The target was a DinB-like domain-containing protein from Planctomycetia.

Target sequence: MNETSDPTTLGEAFVSESRRQLAESVALIRHCLGQLDDDEVWRRPRDDMNSIANLLLHLAGNLRQRFQAVISGDPDDRNRFGEFTERSAIPKADLLGRFEDSAGKADAALAKLAPEQLVETRRYMLLAGSEEKSVLGIVIQALTHLNGHAQEILHLTRMQLGDRYAFRQPGGVPPEMRTNRG

Starting binder sequence: MDEDDEEFRKLAERIVDLIQEEFKAREDEEIKVDDPEQRYEDFAPAVERQLADFTLSEDQKRRIRRVVYMMYEN

Modelled complex:
Amino acid sequence: MNETSDPTTLGEAFVSESRRQLAESVALIRHCLGQLDDDEVWRRPRDDMNSIANLLLHLAGNLRQRFQAVISGDPDDRNRFGEFTERSAIPKADLLGRFEDSAGKADAALAKLAPEQLVETRRYMLLAGSEEKSVLGIVIQALTHLNGHAQEILHLTRMQLGDRYAFRQPGGVPPEMRTNRG
Amino acid sequence: MDEDDEEFRKLAERIVDLIQEEFKAREDEEIKVDDPEQRYEDFAPAVERQLADFTLSEDQKRRIRRVVYMMYEN
Repeated sequence: MNETSDPTTLGEAFVSESRRQLAESVALIRHCLGQLDDDEVWRRPRDDMNSIANLLLHLAGNLRQRFQAVISGDPDDRNRFGEFTERSAIPKADLLGRFEDSAGKADAALAKLAPEQLVETRRYMLLAGSEEKSVLGIVIQALTHLNGHAQEILHLTRMQLGDRYAFRQPGGVPPEMRTNRG
Repeated sequence: MDEDDEEFRKLAERIVDLIQEEFKAREDEEIKVDDPEQRYEDFAPAVERQLADFTLSEDQKRRIRRVVYMMYEN
């Protein structure tokens, strides 16, 4: 018996790939934060730019709003202004926990999504008006937004760490083949 | 924490709320704009209208615009 979990429809393939893309962005963010201390996550390159901490608050809010509120119909309690203006020294572990909780709930929402729902539409408020999008379009926007900020976090992490930044190890490199420079 | 910074943050938050309320009111009256360029063209004047209702220095206006447009871009 072939018990494959491979998707058999376009909608199933879209949901499966969406969950994979979400997981990849989460893994990248987790990798970055594992190398940063509390001061580094709050450091801003300029007073008018986001810290990694603010980006994590923003991503947690955005994912919760898109997946729990807009797609799943839960109440929307997002504080978008606070995401960009928070300056208290919330610990890194707390920030990462909030982001991972929102991402986990987004993944659960994707897992429950019937592929036929992808063409359903929702209208939801932005800062300056509203948009009407298919559930498919909302998922795409949320995941591309997440990946954009994941790459921004990676860039900020590498800027701060320089030679201390450790790349992710695909499959693991034997210890005798590793080099430590620096 | 600087008291002036906290007062400014509260003022900036109030102005952001008023901008959002303006667009919410338009949506309640069935004025919907789906074109992203038109949304931006509508947004900029709304920011200036809300700023004009407050006694603000030019530096305060610049600082509030920075927060508002950072939110818009993200």

All structures and outcomes here were computed, and no affinity was measured.

For the binder mutant M71Q, binding probably deteriorated. In helix 3, M71 had nestled among target R80, F81, F84 and L127. Glutamine kept the backbone hydrogen bond to R80 but otherwise touched only F84, suggesting that a polar amide suited this largely hydrophobic site poorly. The parent sequence, meaning the best design so far, stayed unchanged.

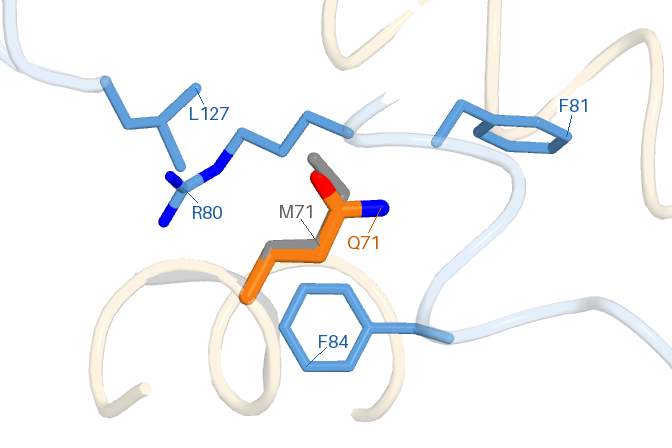
M71Q (old side chain gray, new orange) beside target R80, F81, F84 and L127 (blue). Only one of the repeated predictions is pictured each time, with dashes for its possible hydrogen bonds; the discussion ignores those that don't recur across predictions.

The D34S+R39H+N74T mutant was predicted to bind less tightly than the parent sequence. Loop residue 34 lost its salt bridge to target R123, while residue 39 in helix 2 traded a salt bridge with target E131 for a hydrogen bond to the A128 backbone. The terminal T74 lacked asparagine's hydrogen bonds, and binder E27 lost its own to target S130. With so many polar links gone, no single replacement could be blamed.

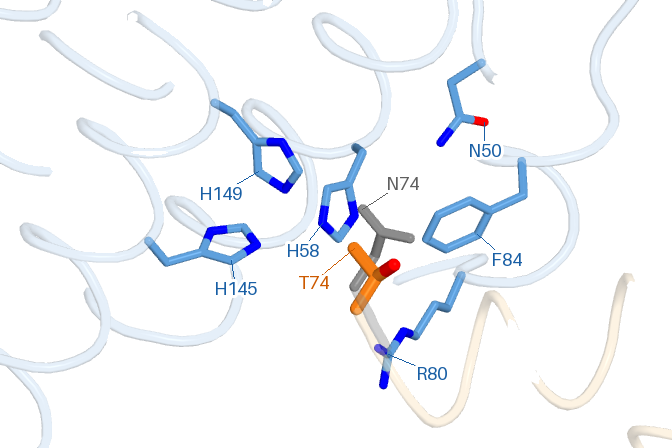
N74T with target H58, F84, H145 and H149.

Once E13K+M70L was made, the binder was expected to grip more tightly, and this became the parent sequence. Residue 13 in helix 1 touched target F81 before and after its charge reversal. In helix 3, leucine kept methionine's contact with target F84 and also reached N50, while binder R66 gained a salt bridge to target D47. Either replacement could have been responsible.

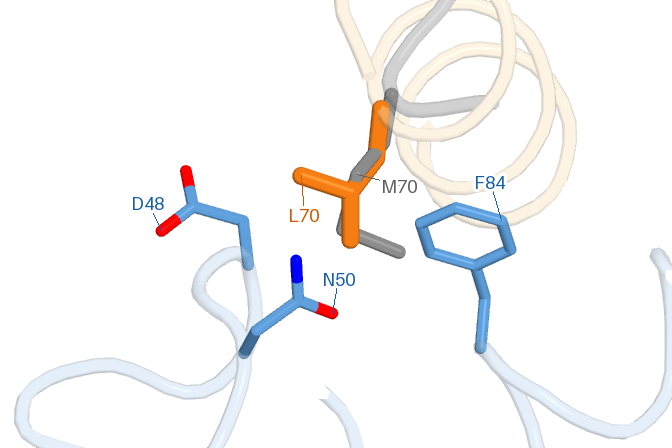
M70L with target D48, N50 and F84.

F23W+L70F was predicted to be strongly unfavorable for binding. In helix 1, tryptophan met target A128 and G129 just as phenylalanine had. F70 stayed against target F84 but exchanged N50 for D48, and binder R39 lost touch with target L126 and A128. Both replacements added bulk, which may have disturbed the fit.

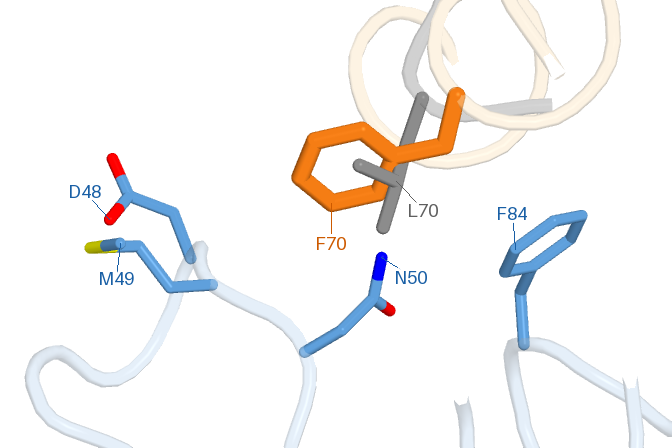
L70F with target D48, M49, N50 and F84.

For R66L+N74Y, binding probably persisted about unchanged, so the parent sequence stayed. Leucine in helix 3 gave up salt bridges to target D47 and D48 but also escaped the like charge of R46. Tyrosine kept the backbone hydrogen bonds to target H58 and H145, lost the bond to H149 and reached L55. Gains and losses may have cancelled.

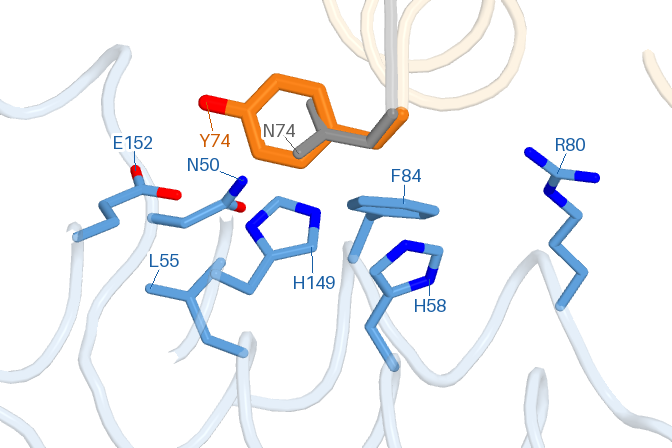
N74Y with target L55, H58, F84 and H149.

The K24F+R39K+V67L mutant was modelled as binding about as tightly as the parent sequence and was not kept. F24 gave helix 1 a hydrophobic contact with target M125. K39 only grazed target L126 and E131, where arginine had rested against L126 and A128. In helix 3, L67 met target F81 and T85, as valine had. A neutral total could have hidden opposing effects.

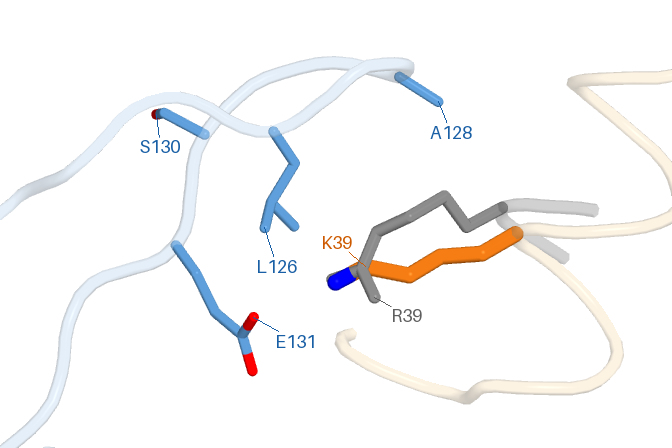
R39K with target L126, A128 and E131.

With M71I, the binder was expected to hold the target more loosely. Isoleucine touched the same target residues as methionine but lost the backbone hydrogen bond to R80, and binder N74 no longer rested against target H58 and H149. Hydrophobicity alone was apparently insufficient; branching close to the backbone may have shifted the end of helix 3.

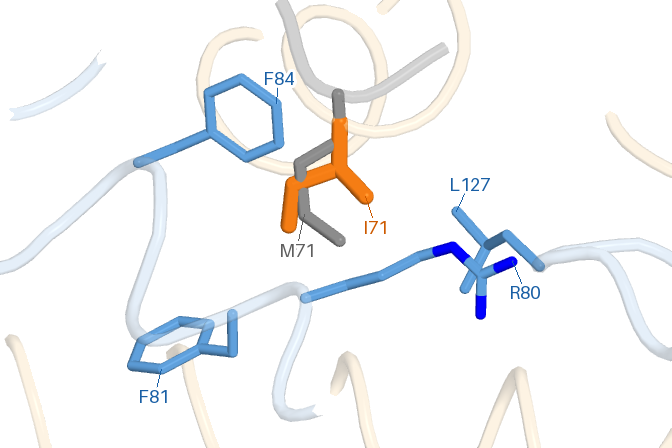
M71I with target R80, F81, F84 and L127.

A12D+F23L+E27L, all in helix 1, was computed to be highly unfavorable for binding. The complex could not be modelled reliably, leaving the new contacts unknown. Previously, A12 had faced target F81, F23 had covered A128 and G129, and E27 had hydrogen-bonded to S130. A charge beside an aromatic ring, a lost ring and lost hydrogen bonds were all plausible causes.

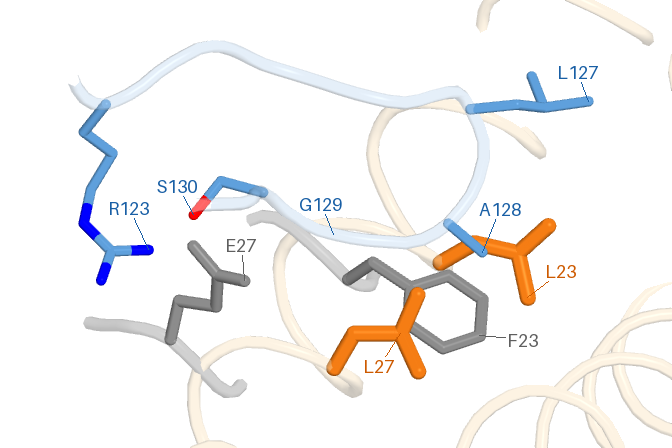
E27L and F23L, laid onto the earlier design's pose, near target A128, G129 and S130.

For E27D alone, binding probably stayed much the same, and the parent sequence was retained. The shorter acid still hydrogen-bonded to target S130, though it lost the bond to that residue's backbone and the contact with G129. A carboxylate of either length seemed adequate.

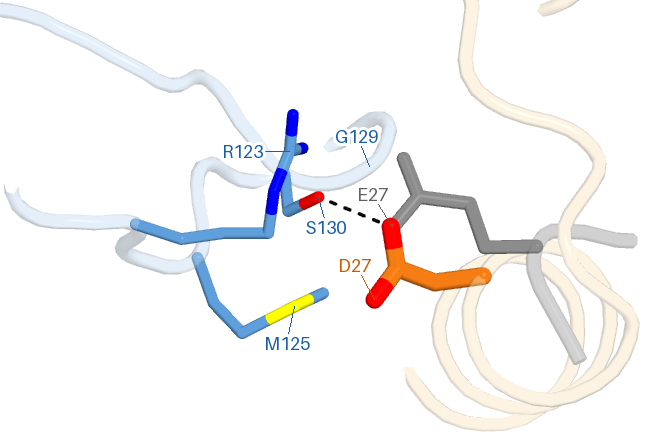
E27D with target G129 and S130.

The M71W mutant was predicted to bind far less tightly than the parent sequence. Tryptophan kept the backbone hydrogen bond to target R80, but its other contacts moved from R80 and L127 toward T85. Binder A12 also lost target F81. The rigid ring was probably too large for a site that accommodated a slender, flexible methionine.

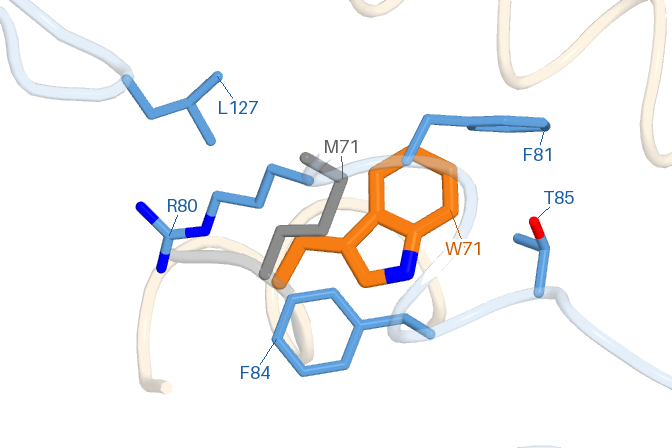
M71W with target R80, F81, F84, T85 and L127.

After R9K+L70Y+Y72H, the expected grip was much looser. Y70 gained a hydrogen bond to target N50, but K9 in helix 1 only brushed target F81, and H72 in helix 3 only brushed L127, where their predecessors had made firm contact. Binder Q20 lost target L127 too. An aromatic residue at 70 had again accompanied a large decline, though never as the sole replacement.

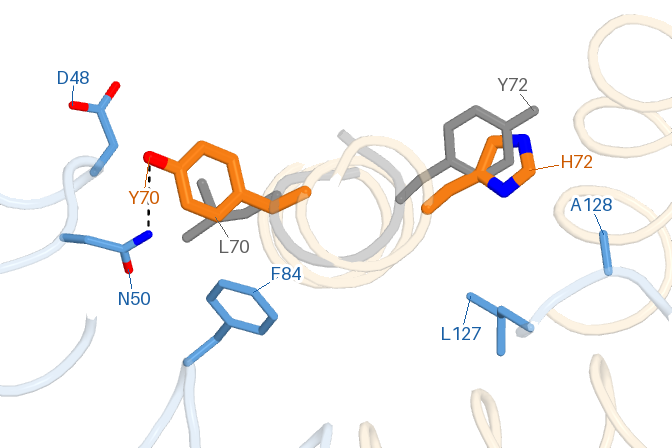
L70Y and Y72H with target N50, F84, L127 and A128.

V67L was predicted to be favorable for binding and was carried into the parent sequence. Leucine touched target F81 and T85, like valine, and binder L70 now reached target M49, although binder R66 lost its bridge to target D47. The longer side chain may have filled the space better, and leucine generally favors helices. In hindsight, K24F and R39K together had apparently masked this gain.

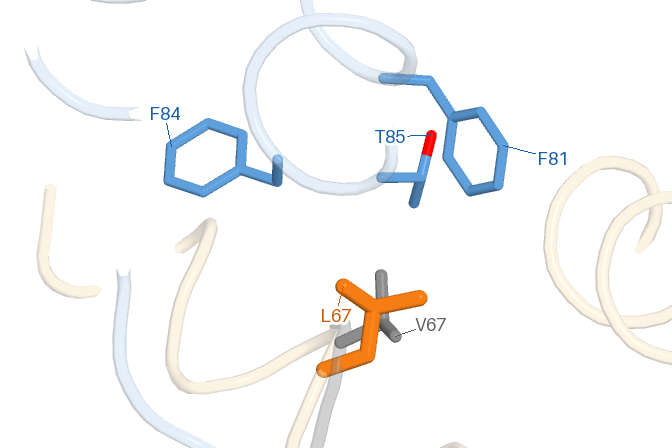
V67L with target F81, F84 and T85.

For E3P+E27D+R66T, binding was probably about unchanged, and the mutant was set aside. Proline near the start of helix 1 removed salt bridges to target R44 and R87. T66 still touched target D48 but lost both the bridge to it and the repulsion from R46. D27 kept a hydrogen bond to target S130. These bridges appeared dispensable, at least in this combination.

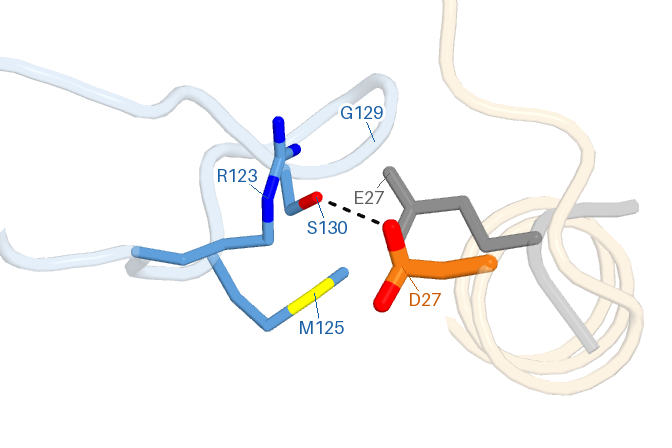
E27D with target M125, G129 and S130.

The K24A+R39N mutant was computed to bind less tightly than the parent sequence. K24 had made no lasting contact, and alanine merely skimmed target M125. Asparagine lost all of arginine's contacts with target L126, A128 and E131, including the salt bridge to the last. Position 39 was therefore the likelier cause, presumably because a short, neutral side chain could not span the gap.

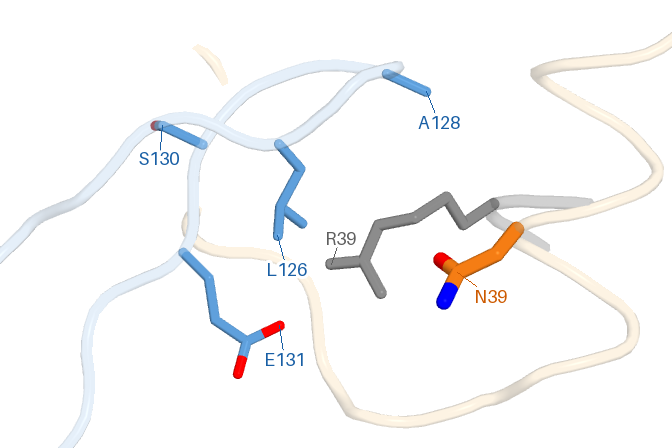
R39N with target L126, A128 and E131.

Once N74T was made alone, the expected grip matched that of the parent sequence, which stayed. Threonine lost target H149 but kept the contacts with H58 and F84 and the backbone hydrogen bonds to H58 and H145. This suggested that the asparagine side chain mattered little, and that N74T by itself did not explain the decline of D34S+R39H+N74T.

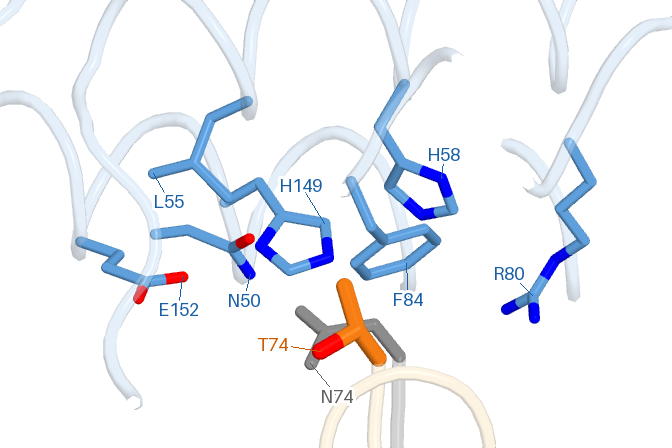
N74T with target H58, F84 and H149.

F8Y+N74T was predicted to be neutral for binding and was not adopted. Residue 8 in helix 1 had no stable target contact with either ring, so the added hydroxyl offered nothing evident. T74 again held target H58 and H145 through its backbone.

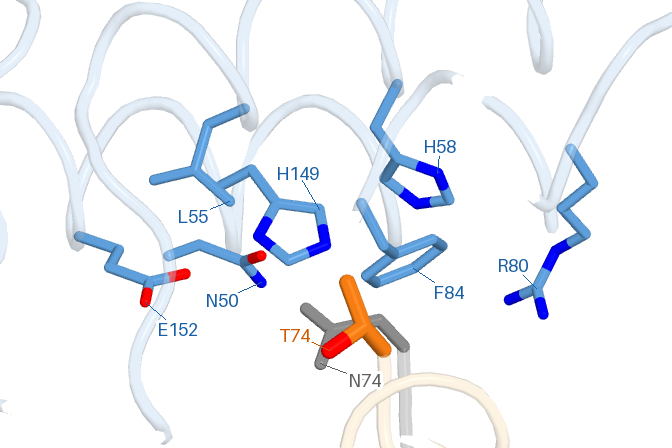
N74T, from F8Y+N74T, with target H58, F84 and H149.

For D5E+E27D+Y69L, binding probably improved, and this became the parent sequence. D27 retained the hydrogen bonds to target S130, including its backbone, while residues 5 and 69, in helices 1 and 3, made no lasting target contact before or after. Binder Y72 shifted from target L127 to A128. The contacts did not explain the gain. Since E27D had been neutral in an earlier parent sequence, the other replacements may have helped indirectly.

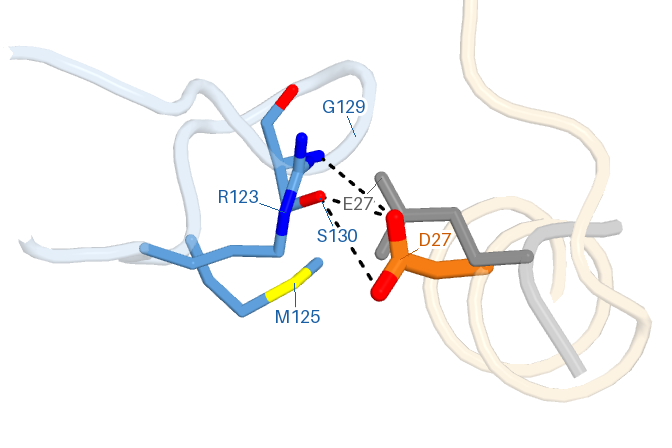
E27D, from D5E+E27D+Y69L, with target M125, G129 and S130.

The E21A+E29A+N74T mutant was expected to bind about as tightly as the parent sequence and was not kept. Neither helix 1 glutamate had engaged the target, nor did the alanines. T74 once more gave up target H149 while keeping its backbone bonds, and a new hydrogen bond from binder R9 to target T85 brought no evident benefit.

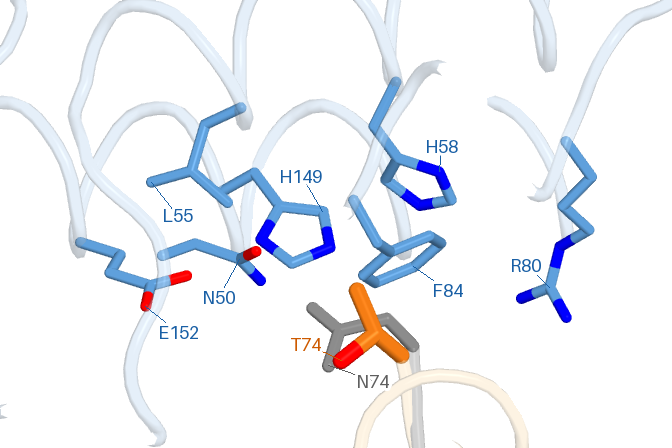
N74T, from E21A+E29A+N74T, with target H58, F84 and H149.

The best design overall carried D5E+E13K+E27D+V67L+Y69L+M70L. Its interface was modelled with confidence, and its predicted binding was far better than that of the starting binder.

Final binder sequence: MDEDEEEFRKLAKRIVDLIQEEFKARDDEEIKVDDPEQRYEDFAPAVERQLADFTLSEDQKRRIRRLVLLMYEN

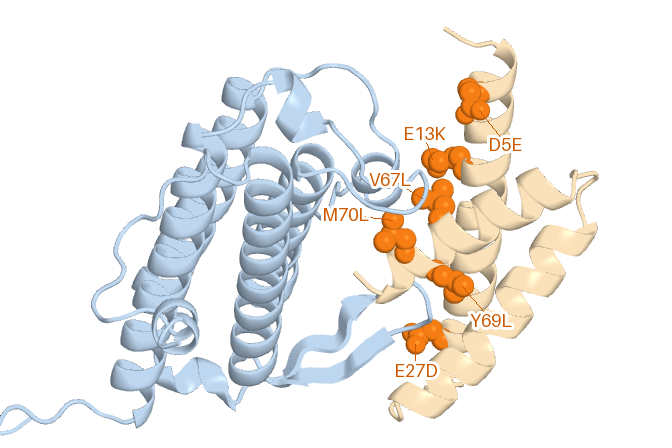
The final complex, with the target pale blue, the binder pale orange and side chains differing from the start as orange spheres.

The predictions favored closely fitted hydrophobic side chains against target F81 and F84: leucine at binder positions 67 and 70, and methionine at 71, where polar, branched and bulky replacements all fared worse. Binder R9, A12, K13 and V16 also covered target F81. Along target residues 125 to 131, the favored binder offered aromatic rings at 23, 43 and 72, an acid at 27 for S130, and arginine at 39 for E131. Position 74 held target H58 and H145 through its backbone and tolerated other side chains, while the salt bridges from positions 3 and 66 seemed optional. On evidence from combined replacements only, the predictions also argued against aromatic residues at 70, short side chains at 39, and charging position 12 while stripping the ring from 23 and the acid from 27.